How does a small protein grip a patch of greasy side chains bordered by charges? It has to cover the hydrocarbon while leaving the charged groups with water or a partner. That is the problem posed by this GGDEF domain-containing protein from Campylobacterales, where two largely nonpolar helical stretches lie beside a loop carrying arginine and aspartates. The binder is a helical miniprotein of 84 residues. All structures and binding effects described here are computed predictions, not measurements.

Target sequence: MATEFFPLESLHALIAHHIALIDRFDPYASQEFSLLFLKLDNFDNMELKKSIQIIFRDSDIIFNYGDNYIILLPKTDWNGAFELLSGLQEFLDQKLQDSIVTYPDDGESADELLANFKKVVKKSYGIDLKI

Starting binder, the first lead: QNEDESEDRRFILKLFRFARMVIRYQRDDGEHDEEEVRRLAEKLKELAWERYKKYRKNRGQHGDSISEEEFRARFFSFFRAIFQ

Computed backbone of the complex, before any changes:
Amino acid sequence: MATEFFPLESLHALIAHHIALIDRFDPYASQEFSLLFLKLDNFDNMELKKSIQIIFRDSDIIFNYGDNYIILLPKTDWNGAFELLSGLQEFLDQKLQDSIVTYPDDGESADELLANFKKVVKKSYGIDLKI
Amino acid sequence: QNEDESEDRRFILKLFRFARMVIRYQRDDGEHDEEEVRRLAEKLKELAWERYKKYRKNRGQHGDSISEEEFRARFFSFFRAIFQ
Repeated sequence: MATEFFPLESLHALIAHHIALIDRFDPYASQEFSLLFLKLDNFDNMELKKSIQIIFRDSDIIFNYGDNYIILLPKTDWNGAFELLSGLQEFLDQKLQDSIVTYPDDGESADELLANFKKVVKKSYGIDLKI
Repeated sequence: QNEDESEDRRFILKLFRFARMVIRYQRDDGEHDEEEVRRLAEKLKELAWERYKKYRKNRGQHGDSISEEEFRARFFSFFRAIFQ
């Protein structure tokens, strides 16, 4: 279960650090991770925060983006992130767009990955992420 | 009445399948002992129960379907294989 929410200002640094760890310790393991954006409307913030903490792993990194969330999912490919999102959509009875990018396919650096994440979220929700 | 019960069963099953997916997802990050999985399952049951109550309330239904104890028993029966 995820226990901590991180400030948005640390997003770039945490992504870059995670990539460096993969490059140093698992260069041939082809380890992937994903970023996803959760836009959750019409929910009580406390109930929603509790649900997010229970659903996501303690190794997952959750960032607040206003009333929404950006989540880094270690060792999770695009299909794994999509499965989570699909399950959340059913559980919350709310349409969720598949705003997902995956290292390394969608970027091999924090800058590239975040640039593509902005594009995906803009296409999905019309939101210009300030990240 | 029978259609309402069928719809309730389908919704409950969706809640159970979601909880199963979450447990599988969290175990993929590494090894977890049985106690950790049991604690997660208990919290997921609490979430599922609250979600079911909201579902019932939104349909204008007031108590009478299944009790929290029955819901809990069905939840953990569904996940029995996880703890073997």

Explain whether the K14F mutant is expected to gain or lose affinity compared with the current lead.

Prediction: It gains affinity. K14, on the binder's first helix, forms a salt bridge with target E90, whereas phenylalanine packs against both E90 and F91. Covering nonpolar surface probably pays more than an exposed ion pair. This mutant becomes the current lead.

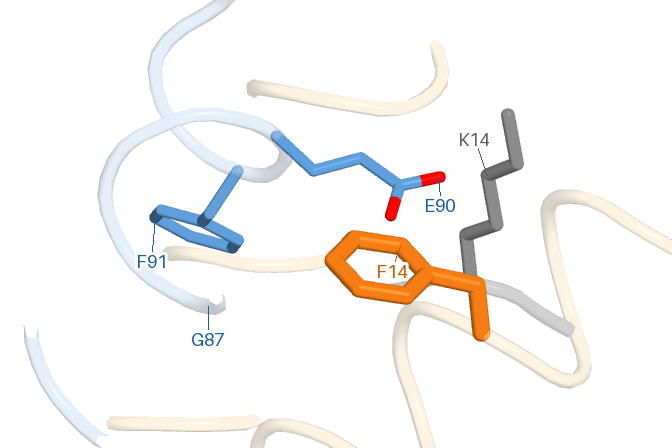
K14F near target G87, E90 and F91, with the old side chain gray, the new one orange and target residues blue. Throughout, dashed lines are the polar contacts of just the one model drawn; only those that persist from model to model count as bonds in the text.

Say whether Q26N raises predicted binding.

Prediction: It doesn't; binding is about flat. Q26, in helix 1, hydrogen-bonds to the target backbone at M1, I54, I55 and F56. The shorter asparagine keeps the M1 and I55 bonds and still rests on target R57, so the full set seems unnecessary. Q26 stays.

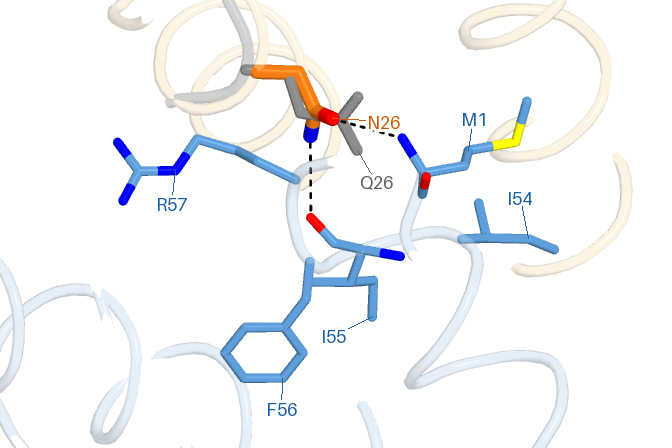
Q26N with target M1, I54, I55, F56 and R57.

How does modelled binding shift, if at all, with Y25F and R51E together?

Prediction: It shifts sharply downward, and no reliable bound arrangement emerges. In the current lead, Y25 of helix 1 hydrogen-bonds to target R57 and D60, while R51 of helix 2 lies against target F91. Removing the hydroxyl, or placing a negative charge near target E90 and D93, could be responsible. Neither change is kept.

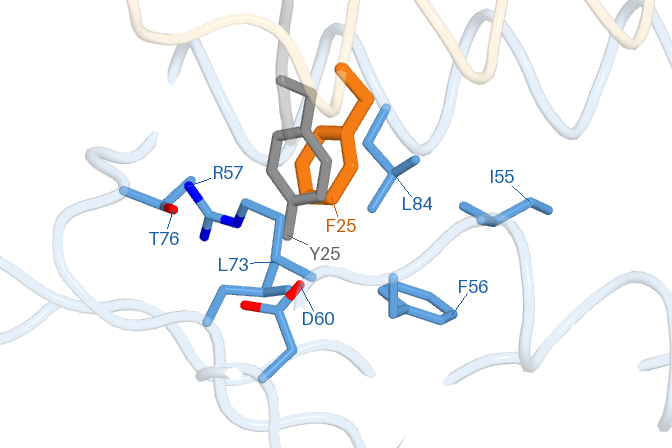
Y25F with target F56, R57, D60 and L84.

Might the mutant carrying F18L and K54R be expected to bind more poorly?

Prediction: Yes, much more poorly. F18, in helix 1, sits among target I55, G87, L88 and F91; leucine loses I55 and L88 and touches E90 instead. In helix 2, K54's salt bridge to target E47 gives way to an arginine with no lasting contact. Either loss may matter, and both changes are dropped.

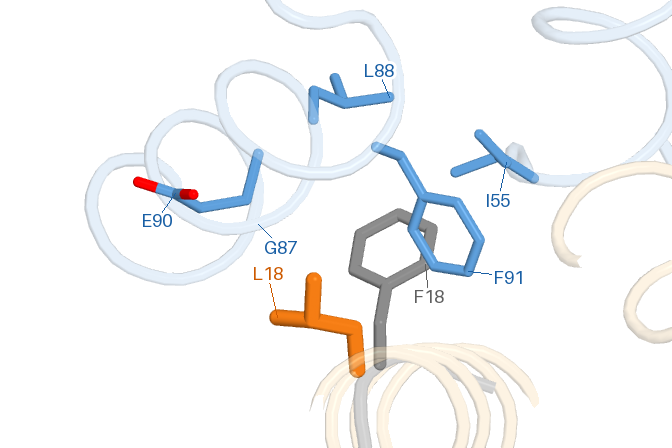
F18L with target I55, G87, L88, E90 and F91.

Is the mutant with Y25R and E69S a stronger predicted binder than the current lead?

Prediction: Yes, stronger. Arginine gives up tyrosine's packing on target F56 and L84 but forms a salt bridge with D60, and it lies against target R57 despite their like charges. Binder position 69, in helix 3, makes no stable target contact with either residue. The new ion pair is a plausible cause, though the changes are not tested separately. Both enter the current lead.

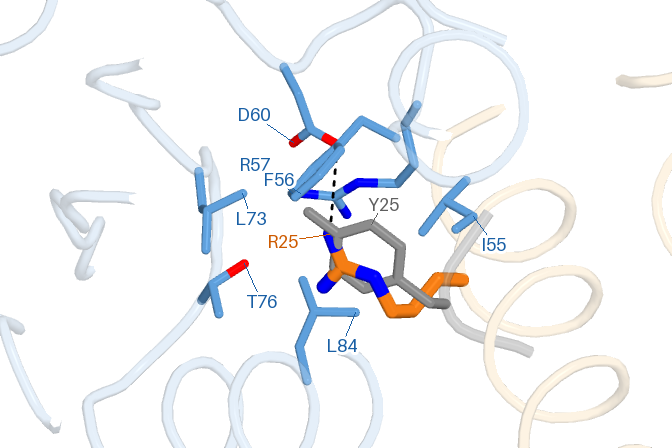
Y25R with target F56, R57, D60 and L84.

Explain whether F18L alone is expected to gain or lose affinity.

Prediction: It loses a great deal. In the current lead, F18 touches target I55, L84, G87, L88 and F91. Leucine misses the first, second and fourth of these, and binder F14 parts from F91. The smaller side chain apparently cannot fill this hydrophobic hollow, so F18 stays.

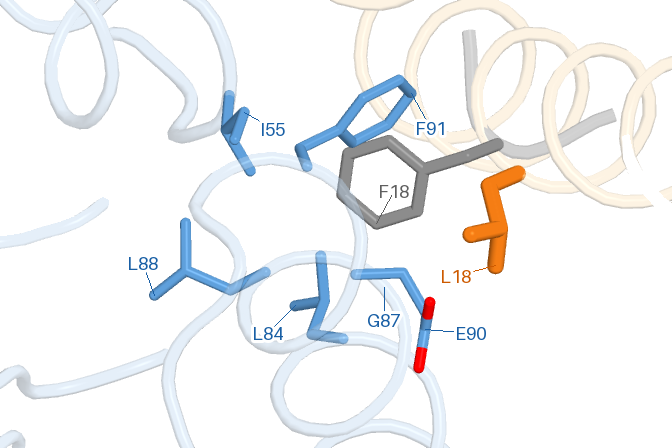
F18L with target I55, L84, G87, L88 and F91.

Say whether F14M combined with R25H raises predicted binding.

Prediction: It doesn't; it lowers it greatly. Methionine keeps contact with target E90 and F91 but loses G87. Histidine hydrogen-bonds to target R57 and D60 and touches L84, but forms no salt bridge. Losing the ring at 14, the charge at 25, or both could explain the drop. The current lead stands.

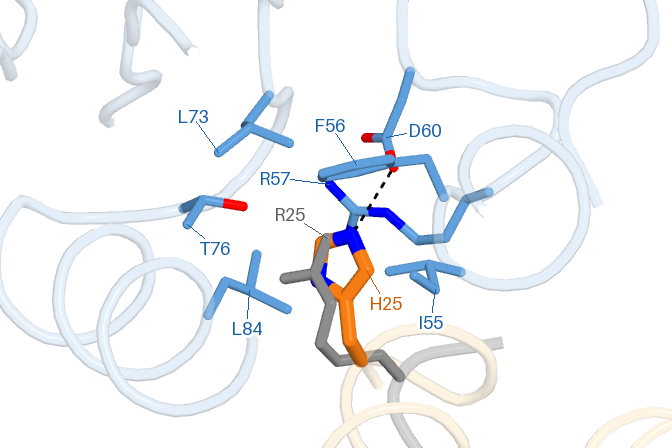
R25H with target R57, D60 and L84.

What happens to computed binding with F18H and R51K?

Prediction: It shifts far downward. Histidine loses target I55 and L88. In the current lead, binder R51 packs on target F91, hydrogen-bonds to the E90 backbone and forms a salt bridge with D93; lysine preserves the bridge but loses the other two interactions. Both positions give up nonpolar contact, so neither can be singled out. The pair is discarded.

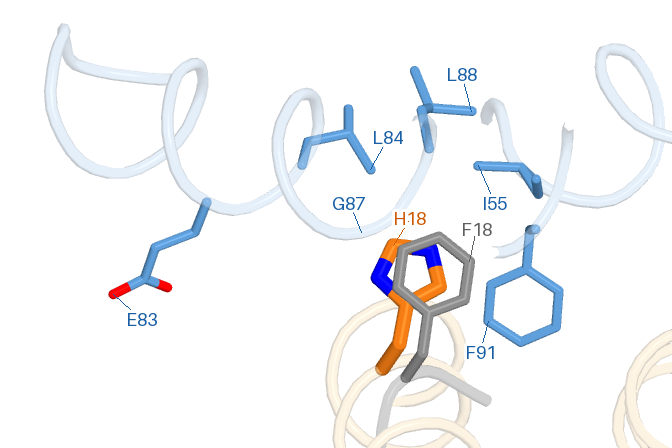
F18H with target I55, L84, G87, L88 and F91.

Might the L40R mutant be expected to bind more poorly?

Prediction: Yes, poorer binding is expected. L40, in helix 2, packs against target M1. Arginine trades this for a salt bridge to target D58 and a hydrogen bond to the F56 backbone, while binder Q26 loses its bond to M1. The new polar contacts seem not to repay those losses, and L40 remains.

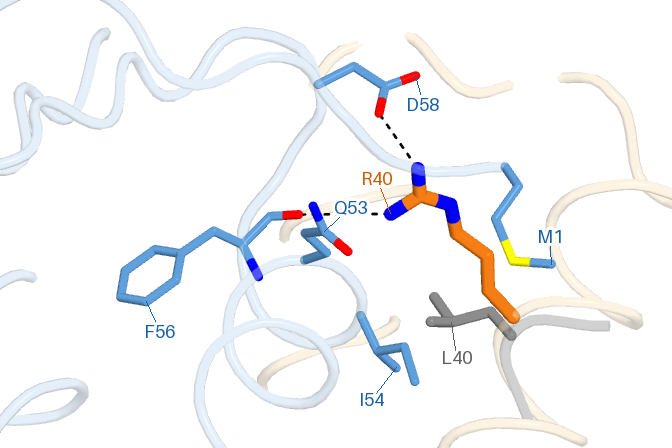
L40R with target M1, F56 and D58.

Is the E31G mutant predicted to bind more strongly than the current lead?

Prediction: No, about equally. Position 31 lies in a binder loop, where neither glutamate nor glycine holds a contact with the target, which probably explains the indifference. The change is not adopted.

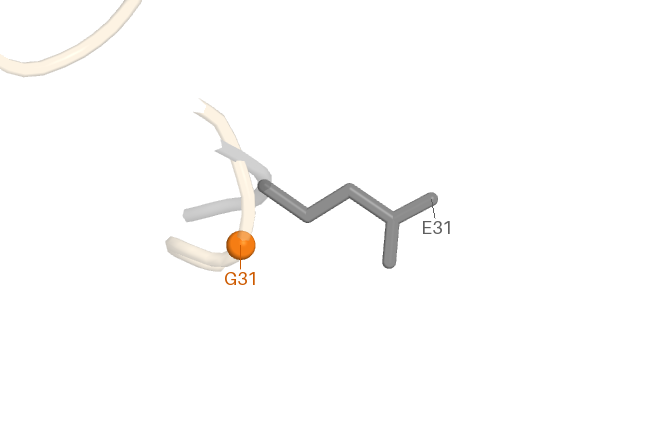
E31G, with no target residue close enough to draw.

Explain whether the F18W mutant gains or loses affinity in the model.

Prediction: It loses affinity. Tryptophan keeps all five of phenylalanine's target partners and adds a hydrogen bond to the E83 backbone, so its own contacts do not explain the decline. Binder F14 does lose target F91, hinting that the larger ring disturbs neighboring packing. F18 is retained.

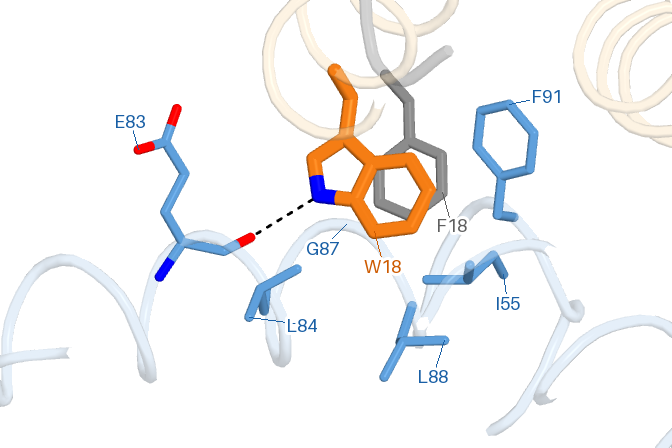
F18W with target I55, E83, L84, G87, L88 and F91.

Say whether K43H with R51H raises predicted binding.

Prediction: It doesn't; it lowers it. At 43, in helix 2, histidine packs on target M1 and I54 just as lysine does. At 51, it touches target F91 and L92 and bonds to the F91 backbone, but loses the D93 salt bridge. That loss is a likely contributor, although K43H cannot be cleared. Neither is carried forward.

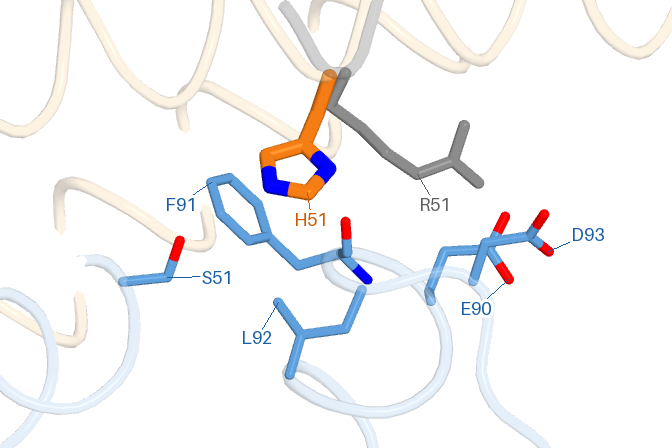
R51H with target E90, F91, L92 and D93.

Can you tell how modelled binding shifts, if at all, with Q26H?

Prediction: It stays about level. Histidine exchanges glutamine's hydrogen bond to the target M1 backbone for one to F56, keeps R57, and adds packing on I55 and F56. Binder L40 meanwhile loses target M1, so gains and losses may cancel. The current lead keeps Q26.

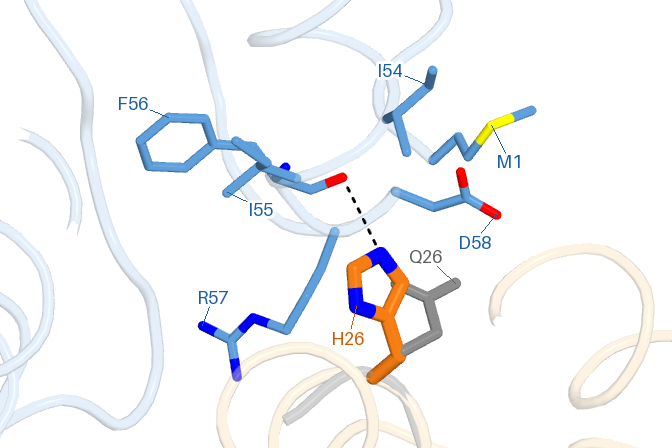
Q26H with target M1, I55, F56 and R57.

Might F18H on its own be expected to weaken binding?

Prediction: Yes, severely. Of phenylalanine's five target partners, histidine keeps only G87, whose backbone it also hydrogen-bonds, and binder F14 again loses F91. A small polar ring appears ill suited to these greasy surroundings. The change is set aside.

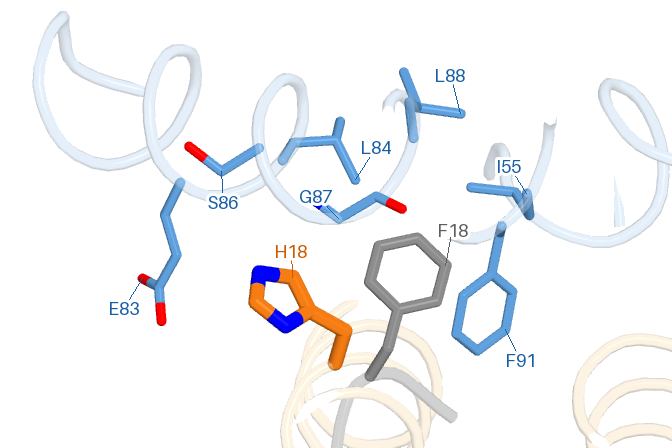
F18H with target I55, L84, G87, L88 and F91.

Is the R51M mutant a stronger predicted binder than the current lead?

Prediction: No, weaker. Methionine packs on target F91 and L92 but supplies neither the D93 salt bridge nor the hydrogen bond to the E90 backbone. This suggests that arginine's charged tip contributes along with its hydrocarbon stem. R51 stays.

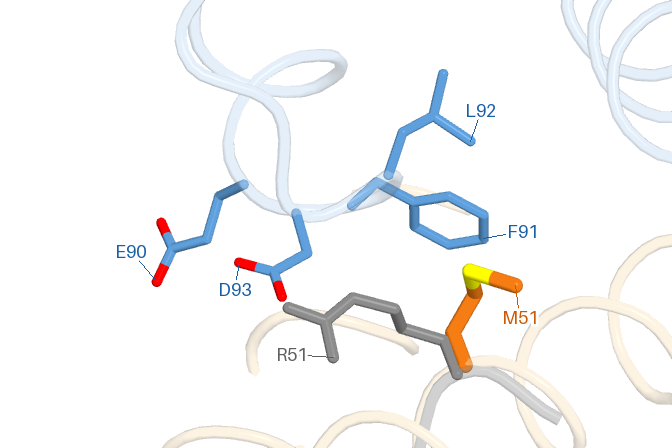
R51M with target E90, F91, L92 and D93.

Explain whether the V22I mutant is expected to gain or lose affinity.

Prediction: Neither; affinity is roughly conserved. Valine and isoleucine at this helix 1 position both pack on target I55, and the extra carbon finds no new partner. The current lead keeps V22.

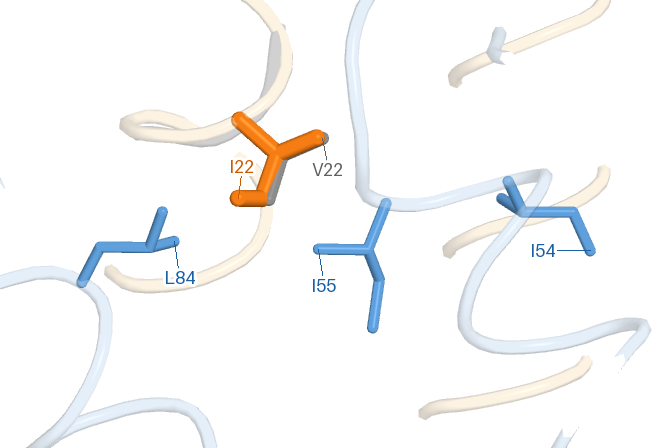
V22I with target I54, I55 and L84.

Say whether F18I together with K54R raises predicted binding.

Prediction: It doesn't; it lowers it. Isoleucine loses target I55, L84 and L88, and binder F14 loses G87 and F91. Binder K54 only grazes target D93, whereas arginine forms a salt bridge with it. The new bridge apparently cannot offset the lost packing, though the two effects are not separated. Both changes are dropped.

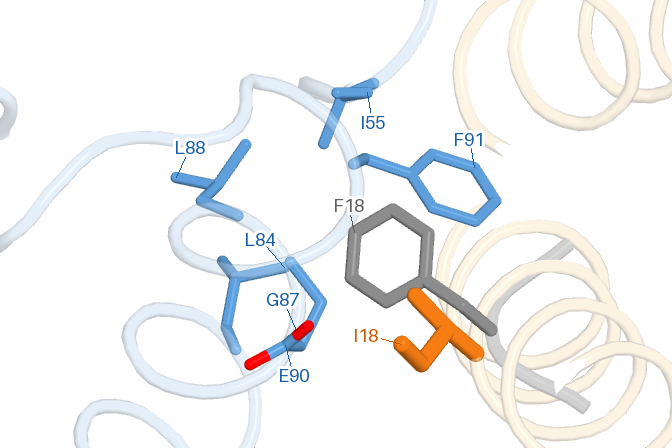
F18I with target I55, L84, G87, L88, E90 and F91.

The best design overall carries K14F, Y25R and E69S. It has a confidently modelled interface and is predicted to bind far better than the starting binder.

Final sequence: QNEDESEDRRFILFLFRFARMVIRRQRDDGEHDEEEVRRLAEKLKELAWERYKKYRKNRGQHGDSISESEFRARFFSFFRAIFQ

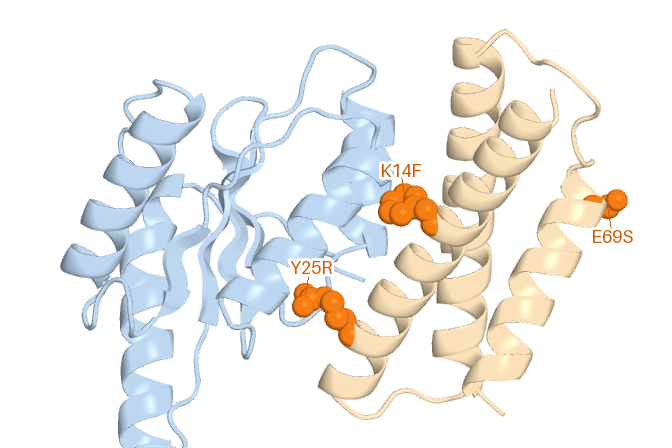
The final complex, with the target pale blue, the binder pale orange and side chains that differ from the start as orange spheres.

What does this target want from a binder? The predictions favor phenylalanine at binder position 18, lying over target G87 among I55, L84, L88 and F91, with a second phenylalanine at 14 against G87, E90 and F91. Around this core they favor arginine at 51, which combines packing on target F91 with a salt bridge to D93, and arginine at 25 facing target D60, though the latter is tested only alongside E69S. Leucine is preferred to arginine at 40, beside target M1. There is more freedom at 22, which accepts valine or isoleucine, at 26, which accepts glutamine, asparagine or histidine, and at loop position 31.

The predictions argue against making position 18 smaller, larger or more polar, against removing the positive charge at 51, and against giving up nonpolar packing at 40 for a new salt bridge.